# Fitting a nanobody to an archaeal transcriptional regulator

A binder for this site must cover exposed hydrophobic side chains while accommodating the charged and hydroxyl-bearing residues around them. Burying nonpolar surface is generally favorable, but stripping water from a polar group is costly unless a new partner replaces it.

The target, possibly a single domain of an archaeal transcriptional regulator, is: MPWDEISYTVASKTRKSVVLKLTVPRTPTFLANNLKINLANISRALTELEEKGIVECLTPDQRVGKIYSLTKKGNEVISTIKTMEET

The starting nanobody is: QVQLVESVGGLVQPGDSLRLSCAASGPTFRLYLVAWFRQVPGKEREFVSHIALSGDTTYADSVEGRFTISRDSAKRTVYLQMNTLAPEDTAAYYCAAIYGYSYDDDDDRYRSSWGQGTLVTVSS

This is the structural model for those sequences.
Amino acid sequence: MPWDEISYTVASKTRKSVVLKLTVPRTPTFLANNLKINLANISRALTELEEKGIVECLTPDQRVGKIYSLTKKGNEVISTIKTMEET
Amino acid sequence: QVQLVESVGGLVQPGDSLRLSCAASGPTFRLYLVAWFRQVPGKEREFVSHIALSGDTTYADSVEGRFTISRDSAKRTVYLQMNTLAPEDTAAYYCAAIYGYSYDDDDDRYRSSWGQGTLVTVSS
């Protein structure tokens, strides 16, 4: 149970939104447009999540158009987040 | 902030049962996830069990079949029923929760708290 990572992710609306959209690999630009969140805030959230091992950059050598995906731990985080909600 | 208070633990014999409670108090709030952890001094904290708002439960392999997590009808107290206790279950037991206040937006951010812990000793 990645308790600290779950708590960290849900403590920020932006981090939670980003993680839930990364079930498929995405660019920061896609996330910003899709979530209607400023690109700088998306990039900050991705950096924070990457530092915690929740997401990873699949294209570390690219300066622009980096692609992010969930790690194994990130998939465990989103599975638990889904059990925290009721319809 | 929501406060979590574990019940008093105790000293028991191998094979005994003990029931721990974790009572949450504060302004109007909702518990989304509650978990029990345990820690032996000098070792990493170990996951024991969790219960989610959906009713989903999980158990660590070391306690599955012996321990049962549940909650009261008001969902403010969570219980850990510990059966067939062994010396290896000796630890400080902590509850932790992820929660939100009723005035917060459901898609806003969540908060977390830890209890102070309670000692369970199973004699050897």

All structures and binding effects here come from computation, not from experiment. Numbering runs sequentially along each chain rather than following an antibody scheme. Each candidate makes substitutions in the working design, the best nanobody so far, and is compared with it.

## Candidate 1

R30I, L33K and A97T together reduce predicted binding sharply. In CDR1, R30 forms a salt bridge with target E86 and L33 rests against target W3, T80 and M84, while A97 in CDR3 grazes W3. The variant has no reliable pose. Losing the salt bridge or putting charge on a nonpolar patch could each be responsible.

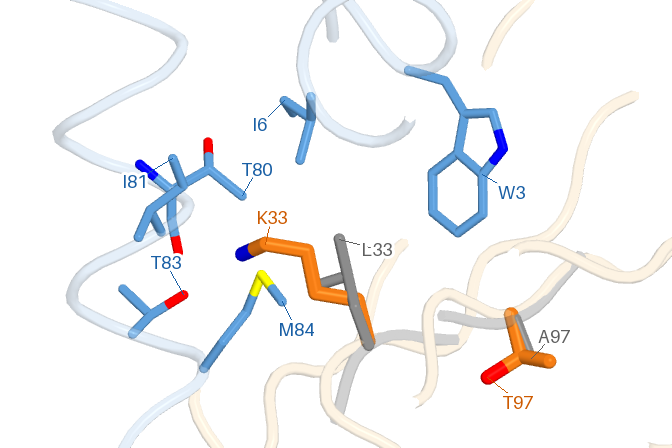
L33K and A97T, overlaid on the earlier pose near target W3, T80 and M84, with old side chains gray, new ones orange and target residues blue. Each close-up shows one of several predicted models, with close polar atoms joined by dashes; the description keeps to bonds found in a majority of the models.

## Candidate 2

With L33W alone, predicted affinity falls steeply, and no convincing complex emerges. Tryptophan is hydrophobic like leucine, so the likely problem is fitting its large, rigid rings between target W3, T80 and M84.

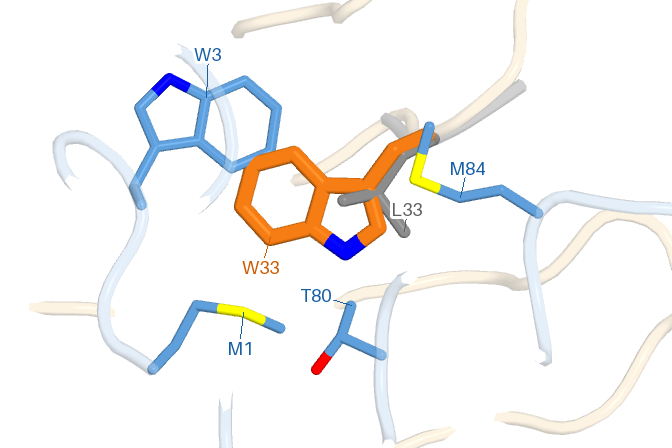
L33W, overlaid on the earlier pose near target W3, T80 and M84.

## Candidate 3

S54N, I98R and S112D rank far worse. Originally, S54 in CDR2 hydrogen-bonds to target T83; in CDR3, S112 bonds to target S7 and I98 lies against W3, I6, S7, V10 and M84. The new pose is uncertain. Arginine in that largely nonpolar setting is a plausible, unisolated cause.

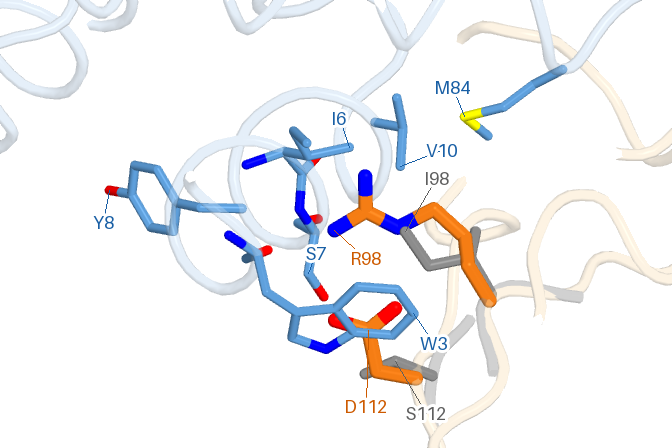
I98R and S112D, overlaid on the earlier pose near target W3, S7 and M84.

## Candidate 4

A52F improves predicted binding and enters the working design. In CDR2, alanine reaches only target T83, whereas phenylalanine covers T80, T83 and M84, probably filling unused space. The gain comes despite costs: L33 leaves target T80, L53 leaves E86, S54 loses its backbone-to-backbone bond with T83, and binder D56 approaches the similarly charged E86.

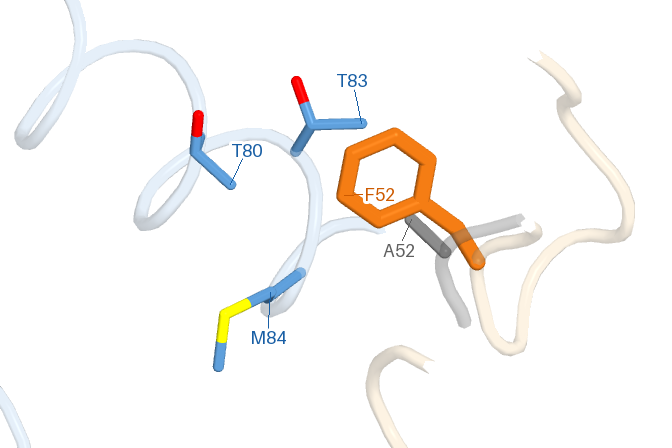
A52F beside target T80, T83 and M84.

## Candidate 5

Combining L33K, I98G and D107S greatly reduces predicted binding, leaving no dependable pose. L33 and I98 both contact target W3 and M84, while D107 in CDR3 only brushes K16. Adding charge and removing a side chain on the same hydrophobic patch probably explains the loss.

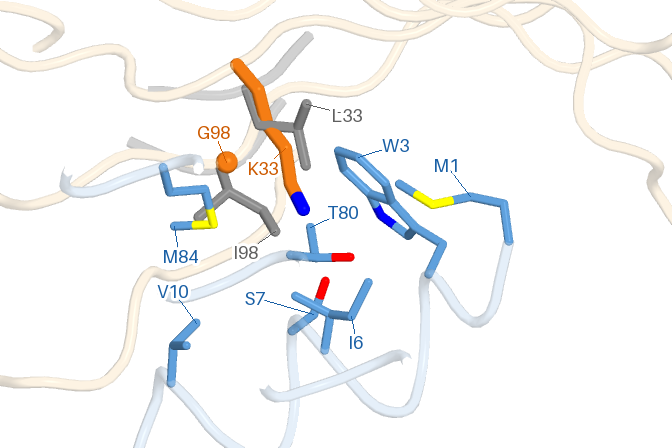
L33K and I98G, overlaid on the earlier pose near target W3, I6 and M84.

## Candidate 6

S112Q leaves predicted binding essentially unchanged and is not kept. Serine now scarcely reaches target S7; the longer glutamine lies against it and hydrogen-bonds to W3, and binder I98 also gains contact with S7. The new bond may merely replace one with water.

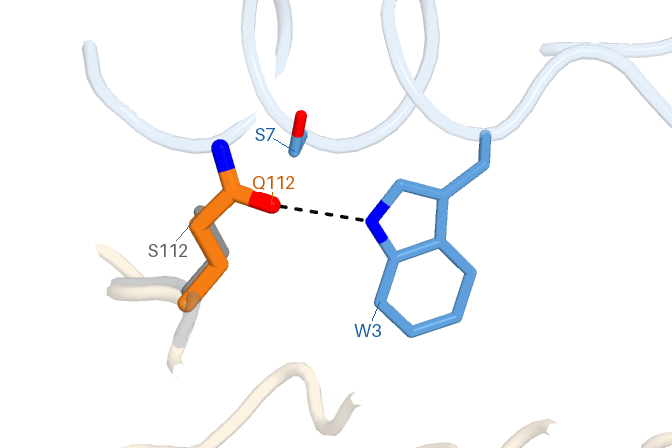
S112Q beside target W3 and S7.

## Candidate 7

D56K, I98R and D108G rank much lower, with no trustworthy placement. Lysine at 56 could relieve repulsion from target E86, but arginine again replaces the isoleucine against W3, I6 and M84, and glycine removes the CDR3 side chain touching K13. Suspicion of I98R grows.

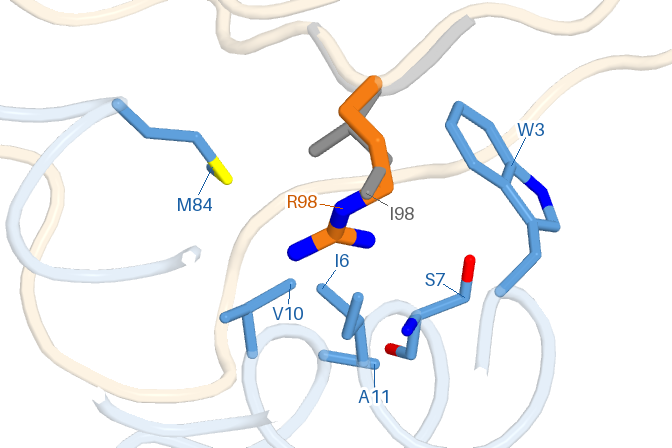
I98R, overlaid on the earlier pose near target W3, I6 and M84.

## Candidate 8

Predicted affinity falls substantially with L33V, F52W and R109K. The shorter V33 keeps target W3 but trades M84 for M1. W52 adds M1 to phenylalanine's contacts, and K109 in CDR3, like arginine, hardly engages the target. Binder I98 loses target I6. Hydrophobic substitutions can apparently disturb the fit even while making new contacts.

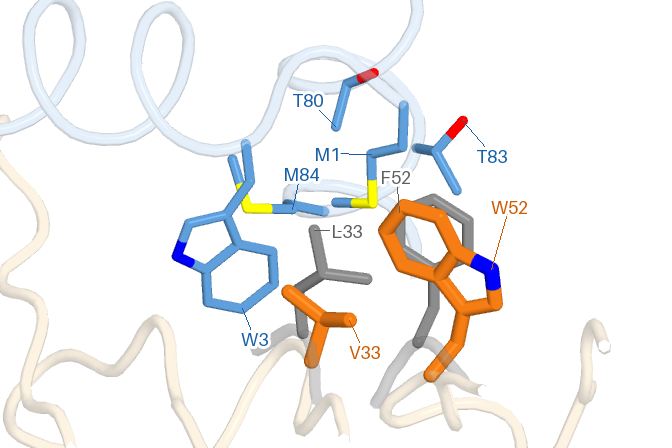
F52W and L33V beside target M1, W3, T80 and M84.

## Candidate 9

Y32R, A35P and Y110I rank far lower, and the pose becomes unreliable. In CDR1, Y32 contacts target M84 and A35 contacts W3. Y110 in CDR3 covers target V10 and M84, pairs backbones with V10 and hydrogen-bonds to E85. Isoleucine cannot make that last bond, and proline may distort the strand at 35.

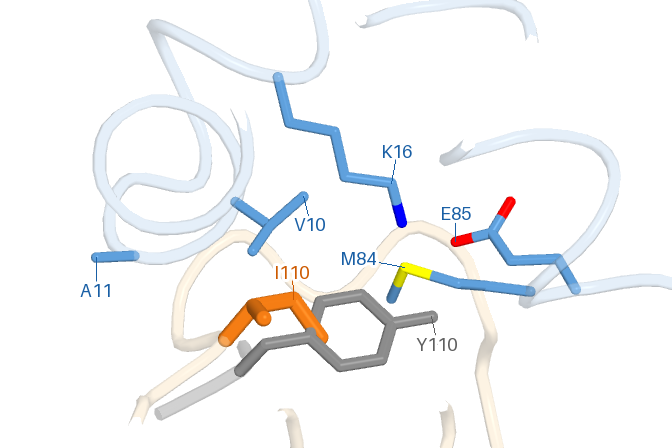
Y110I, overlaid on the earlier pose near target V10, M84 and E85.

## Candidate 10

L33V, F52Y and Y110E bring a large drop in predicted binding. All three alter residues touching target M84, and no clear pose remains. Glutamate at 110 would also put negative charge near target E85, where tyrosine offers a hydrogen bond.

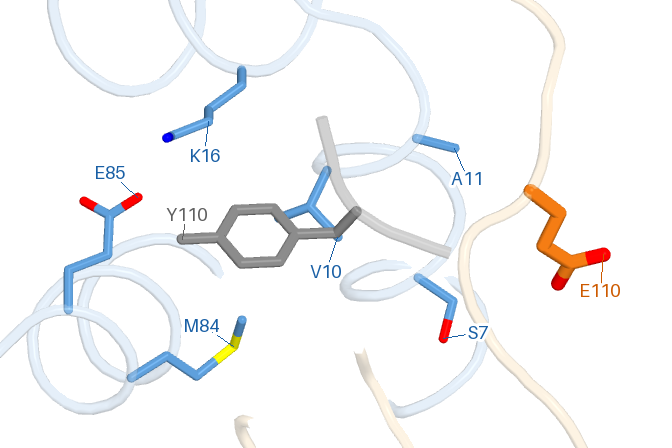
Y110E, overlaid on the earlier pose near target V10, M84 and E85.

## Candidate 11

With I98L, D108G and R109I, predicted affinity rises, and all three are carried forward. L98 retains target W3 and M84 while exchanging I6 for S7. G108 gives up contact with K13 but makes a backbone hydrogen bond to K16. I109 settles against A11, S12 and K13, where arginine only skimmed V10, and binder S112 regains its bond to S7. CDR3 seems better seated, though no single substitution can be credited.

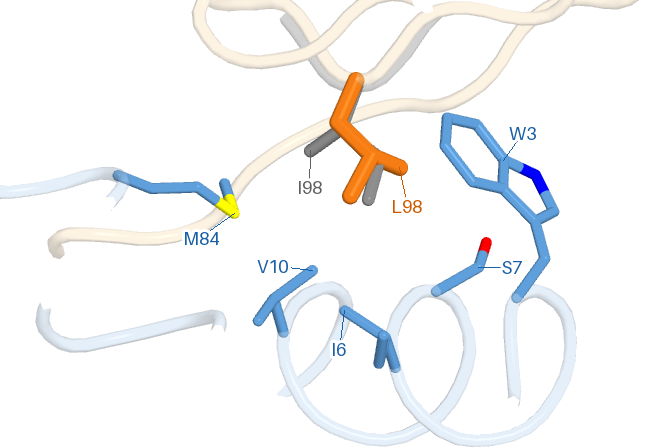
I98L beside target W3, I6, S7 and M84.

## Candidate 12

T28N, S54N and G100R rank higher, and the trio joins the working design. Position 28 in CDR1 has no stable target contact before or after. N54 lightly touches target T83, E86 and T87, where serine had no lasting contact. Unlike glycine, R100 in CDR3 reaches the target, forming a salt bridge with E85 despite nearby positive K16. That bridge is the likeliest contributor, but is not tested alone.

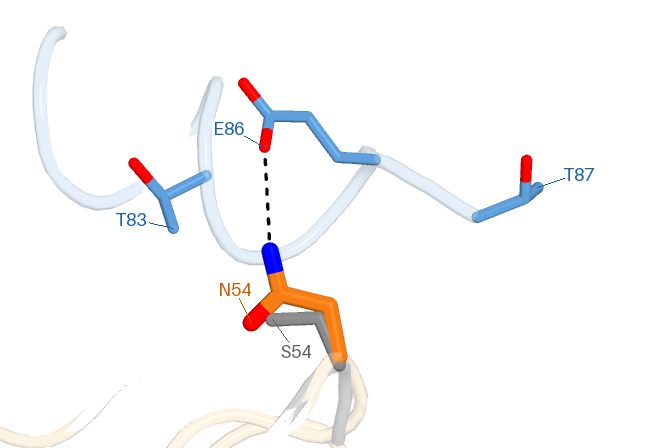
S54N beside target T83, E86 and T87.

## Candidate 13

Predicted binding is greatly reduced by Y32I, L33F and N54D, and the complex cannot be placed with confidence. Y32 and L33 both normally contact target M84. Phenylalanine may crowd position 33 as tryptophan seems to, while D54 could repel target E86.

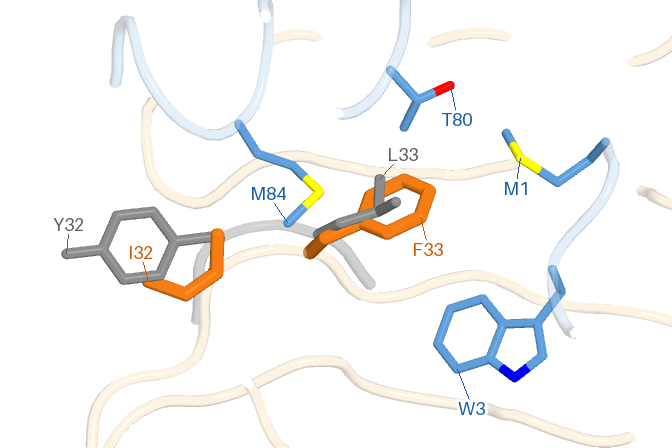
L33F and Y32I near target W3, T80 and M84.

## Candidate 14

F52M, L98I and D105F rank much worse. M52 keeps phenylalanine's partners, and I98 trades target M84 for I6. F105 in CDR3 abandons aspartate's salt bridge with target K13. Binder L33 also shifts from M84 to M1, and framework R45 loses its bridge to target D4. Reduced coverage of M84 and lost charge pairs may both matter.

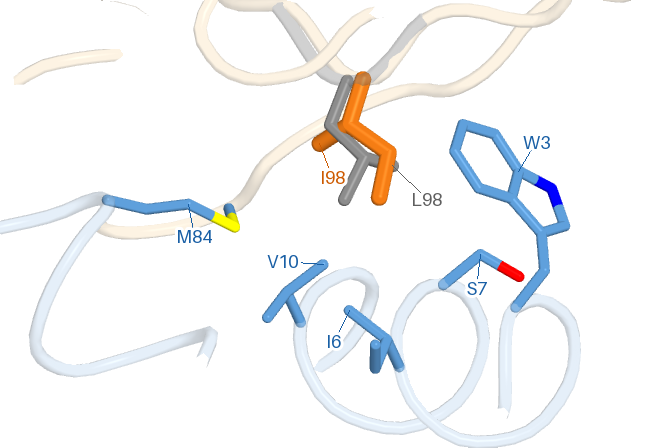
L98I beside target W3, I6 and M84.

## Candidate 15

Under F52V, D56P and I109L, predicted affinity falls. V52 no longer reaches target T80, L109 keeps only A11, and binder Y32 loses M84. P56 touches T83 and removes the charge near E86, but this apparently does not offset the thinner packing.

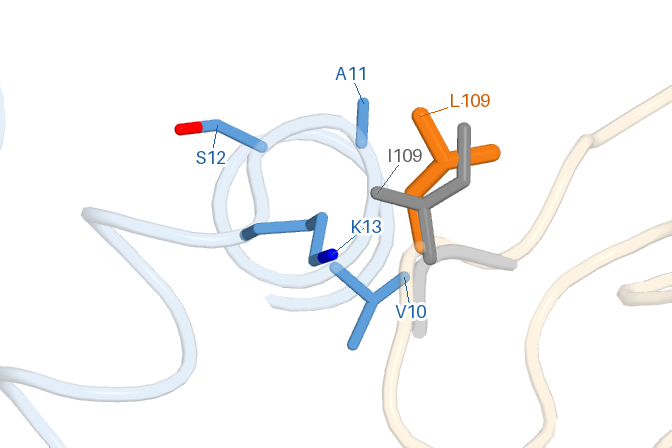
I109L beside target A11, S12 and K13.

## Candidate 16

A97Y, L98N and Y110K cut predicted binding severely, yielding no credible pose. A97 only grazes target W3, while L98 and Y110 between them cover W3, S7, V10 and M84. Polar replacements probably suit this surface poorly, and tyrosine at 97 may add crowding.

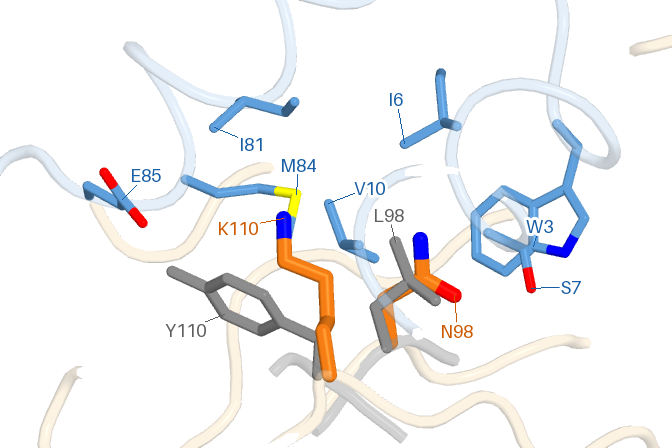
Y110K and L98N, overlaid on the earlier pose near target W3, V10, M84 and E85.

## Candidate 17

A96V, D105Q and D107Y rank lower. V96 in CDR3 contacts target W3 just as alanine does. Q105 loses the salt bridge with K13, and Y107 exchanges a backbone hydrogen bond to K16 for a glancing touch on K13. The target's lysines appear to prefer acidic neighbors.

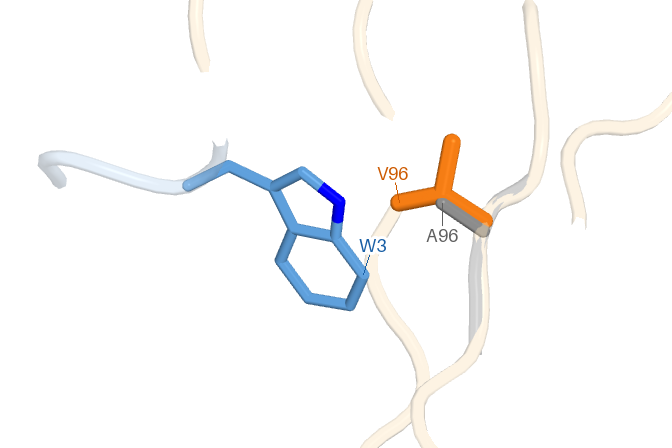
A96V beside target W3.

## Candidate 18

Y32P, N54S and S112E reduce predicted binding. P32 still contacts target M84, S54 keeps only a faint touch on T83, and E112 gains a hydrogen bond to S7. These contacts offer no clear explanation, although proline may alter the shape of CDR1.

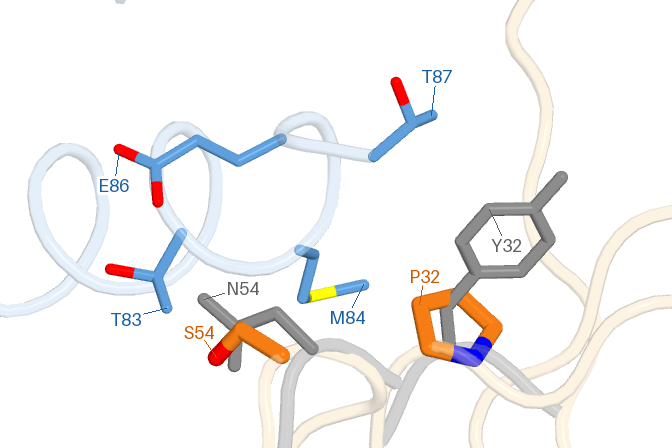
Y32P and N54S beside target T83, M84 and E86.

## Candidate 19

A97P, L98I and G108P rank far worse, with no well-defined pose. A97 and L98 sit by target W3, and G108 bonds through its backbone to K16. Since earlier working designs carry I98, the likelier culprits are the prolines, which restrict the backbone and cannot donate its hydrogen bond.

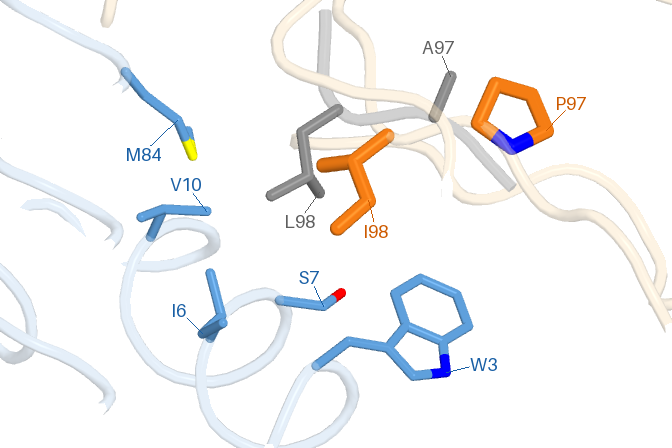
L98I and A97P, overlaid on the earlier pose near target W3, S7 and M84.

## What the target asks of a binder

The best design is candidate 12, which ranks far higher than the start and has a confidently predicted interface. It carries T28N, A52F, S54N, I98L, G100R, D108G and R109I.

Its sequence is: QVQLVESVGGLVQPGDSLRLSCAASGPNFRLYLVAWFRQVPGKEREFVSHIFLNGDTTYADSVEGRFTISRDSAKRTVYLQMNTLAPEDTAAYYCAALYRYSYDDDDGIYRSSWGQGTLVTVSS

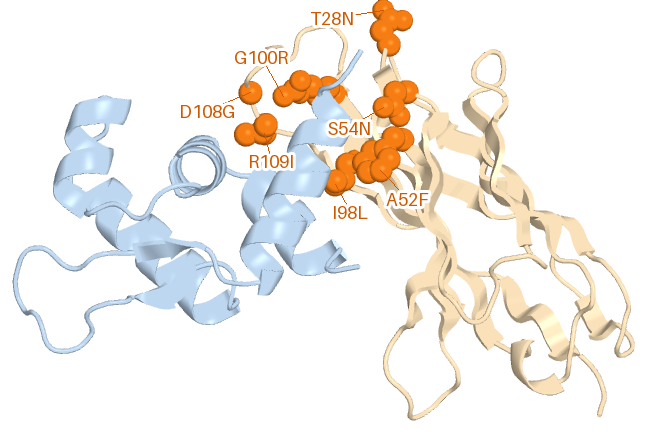
The final complex, with the target pale blue, the binder pale orange and substituted side chains as orange spheres.

The predictions favor closely fitted hydrophobic coverage of target W3 and M84. Binder L33 and L98 touch both; A35, F37, A96 and W114 surround W3; and Y32, F52 and Y110 gather at M84. Binder F47 and H50 cover target M1. Size appears to matter locally: phenylalanine at 52 improves on alanine, whereas tryptophan at 33 fares much worse than leucine.

Around this core, the favored design uses a branched nonpolar residue at 109, flexible glycine at 108, and tyrosine at 110 to combine packing with hydrogen bonding. It pairs binder R45, R100 and D105 with target D4, E85 and K13, respectively.

The predictions argue against bulky rings at 33, charged or polar replacements at 33 and 98, and losing Y110 or D105. Proline substitutions likewise appear only in lower-ranked candidates. Most of these warnings rest on combined substitutions, so they are less certain than the isolated results at 33 and 52.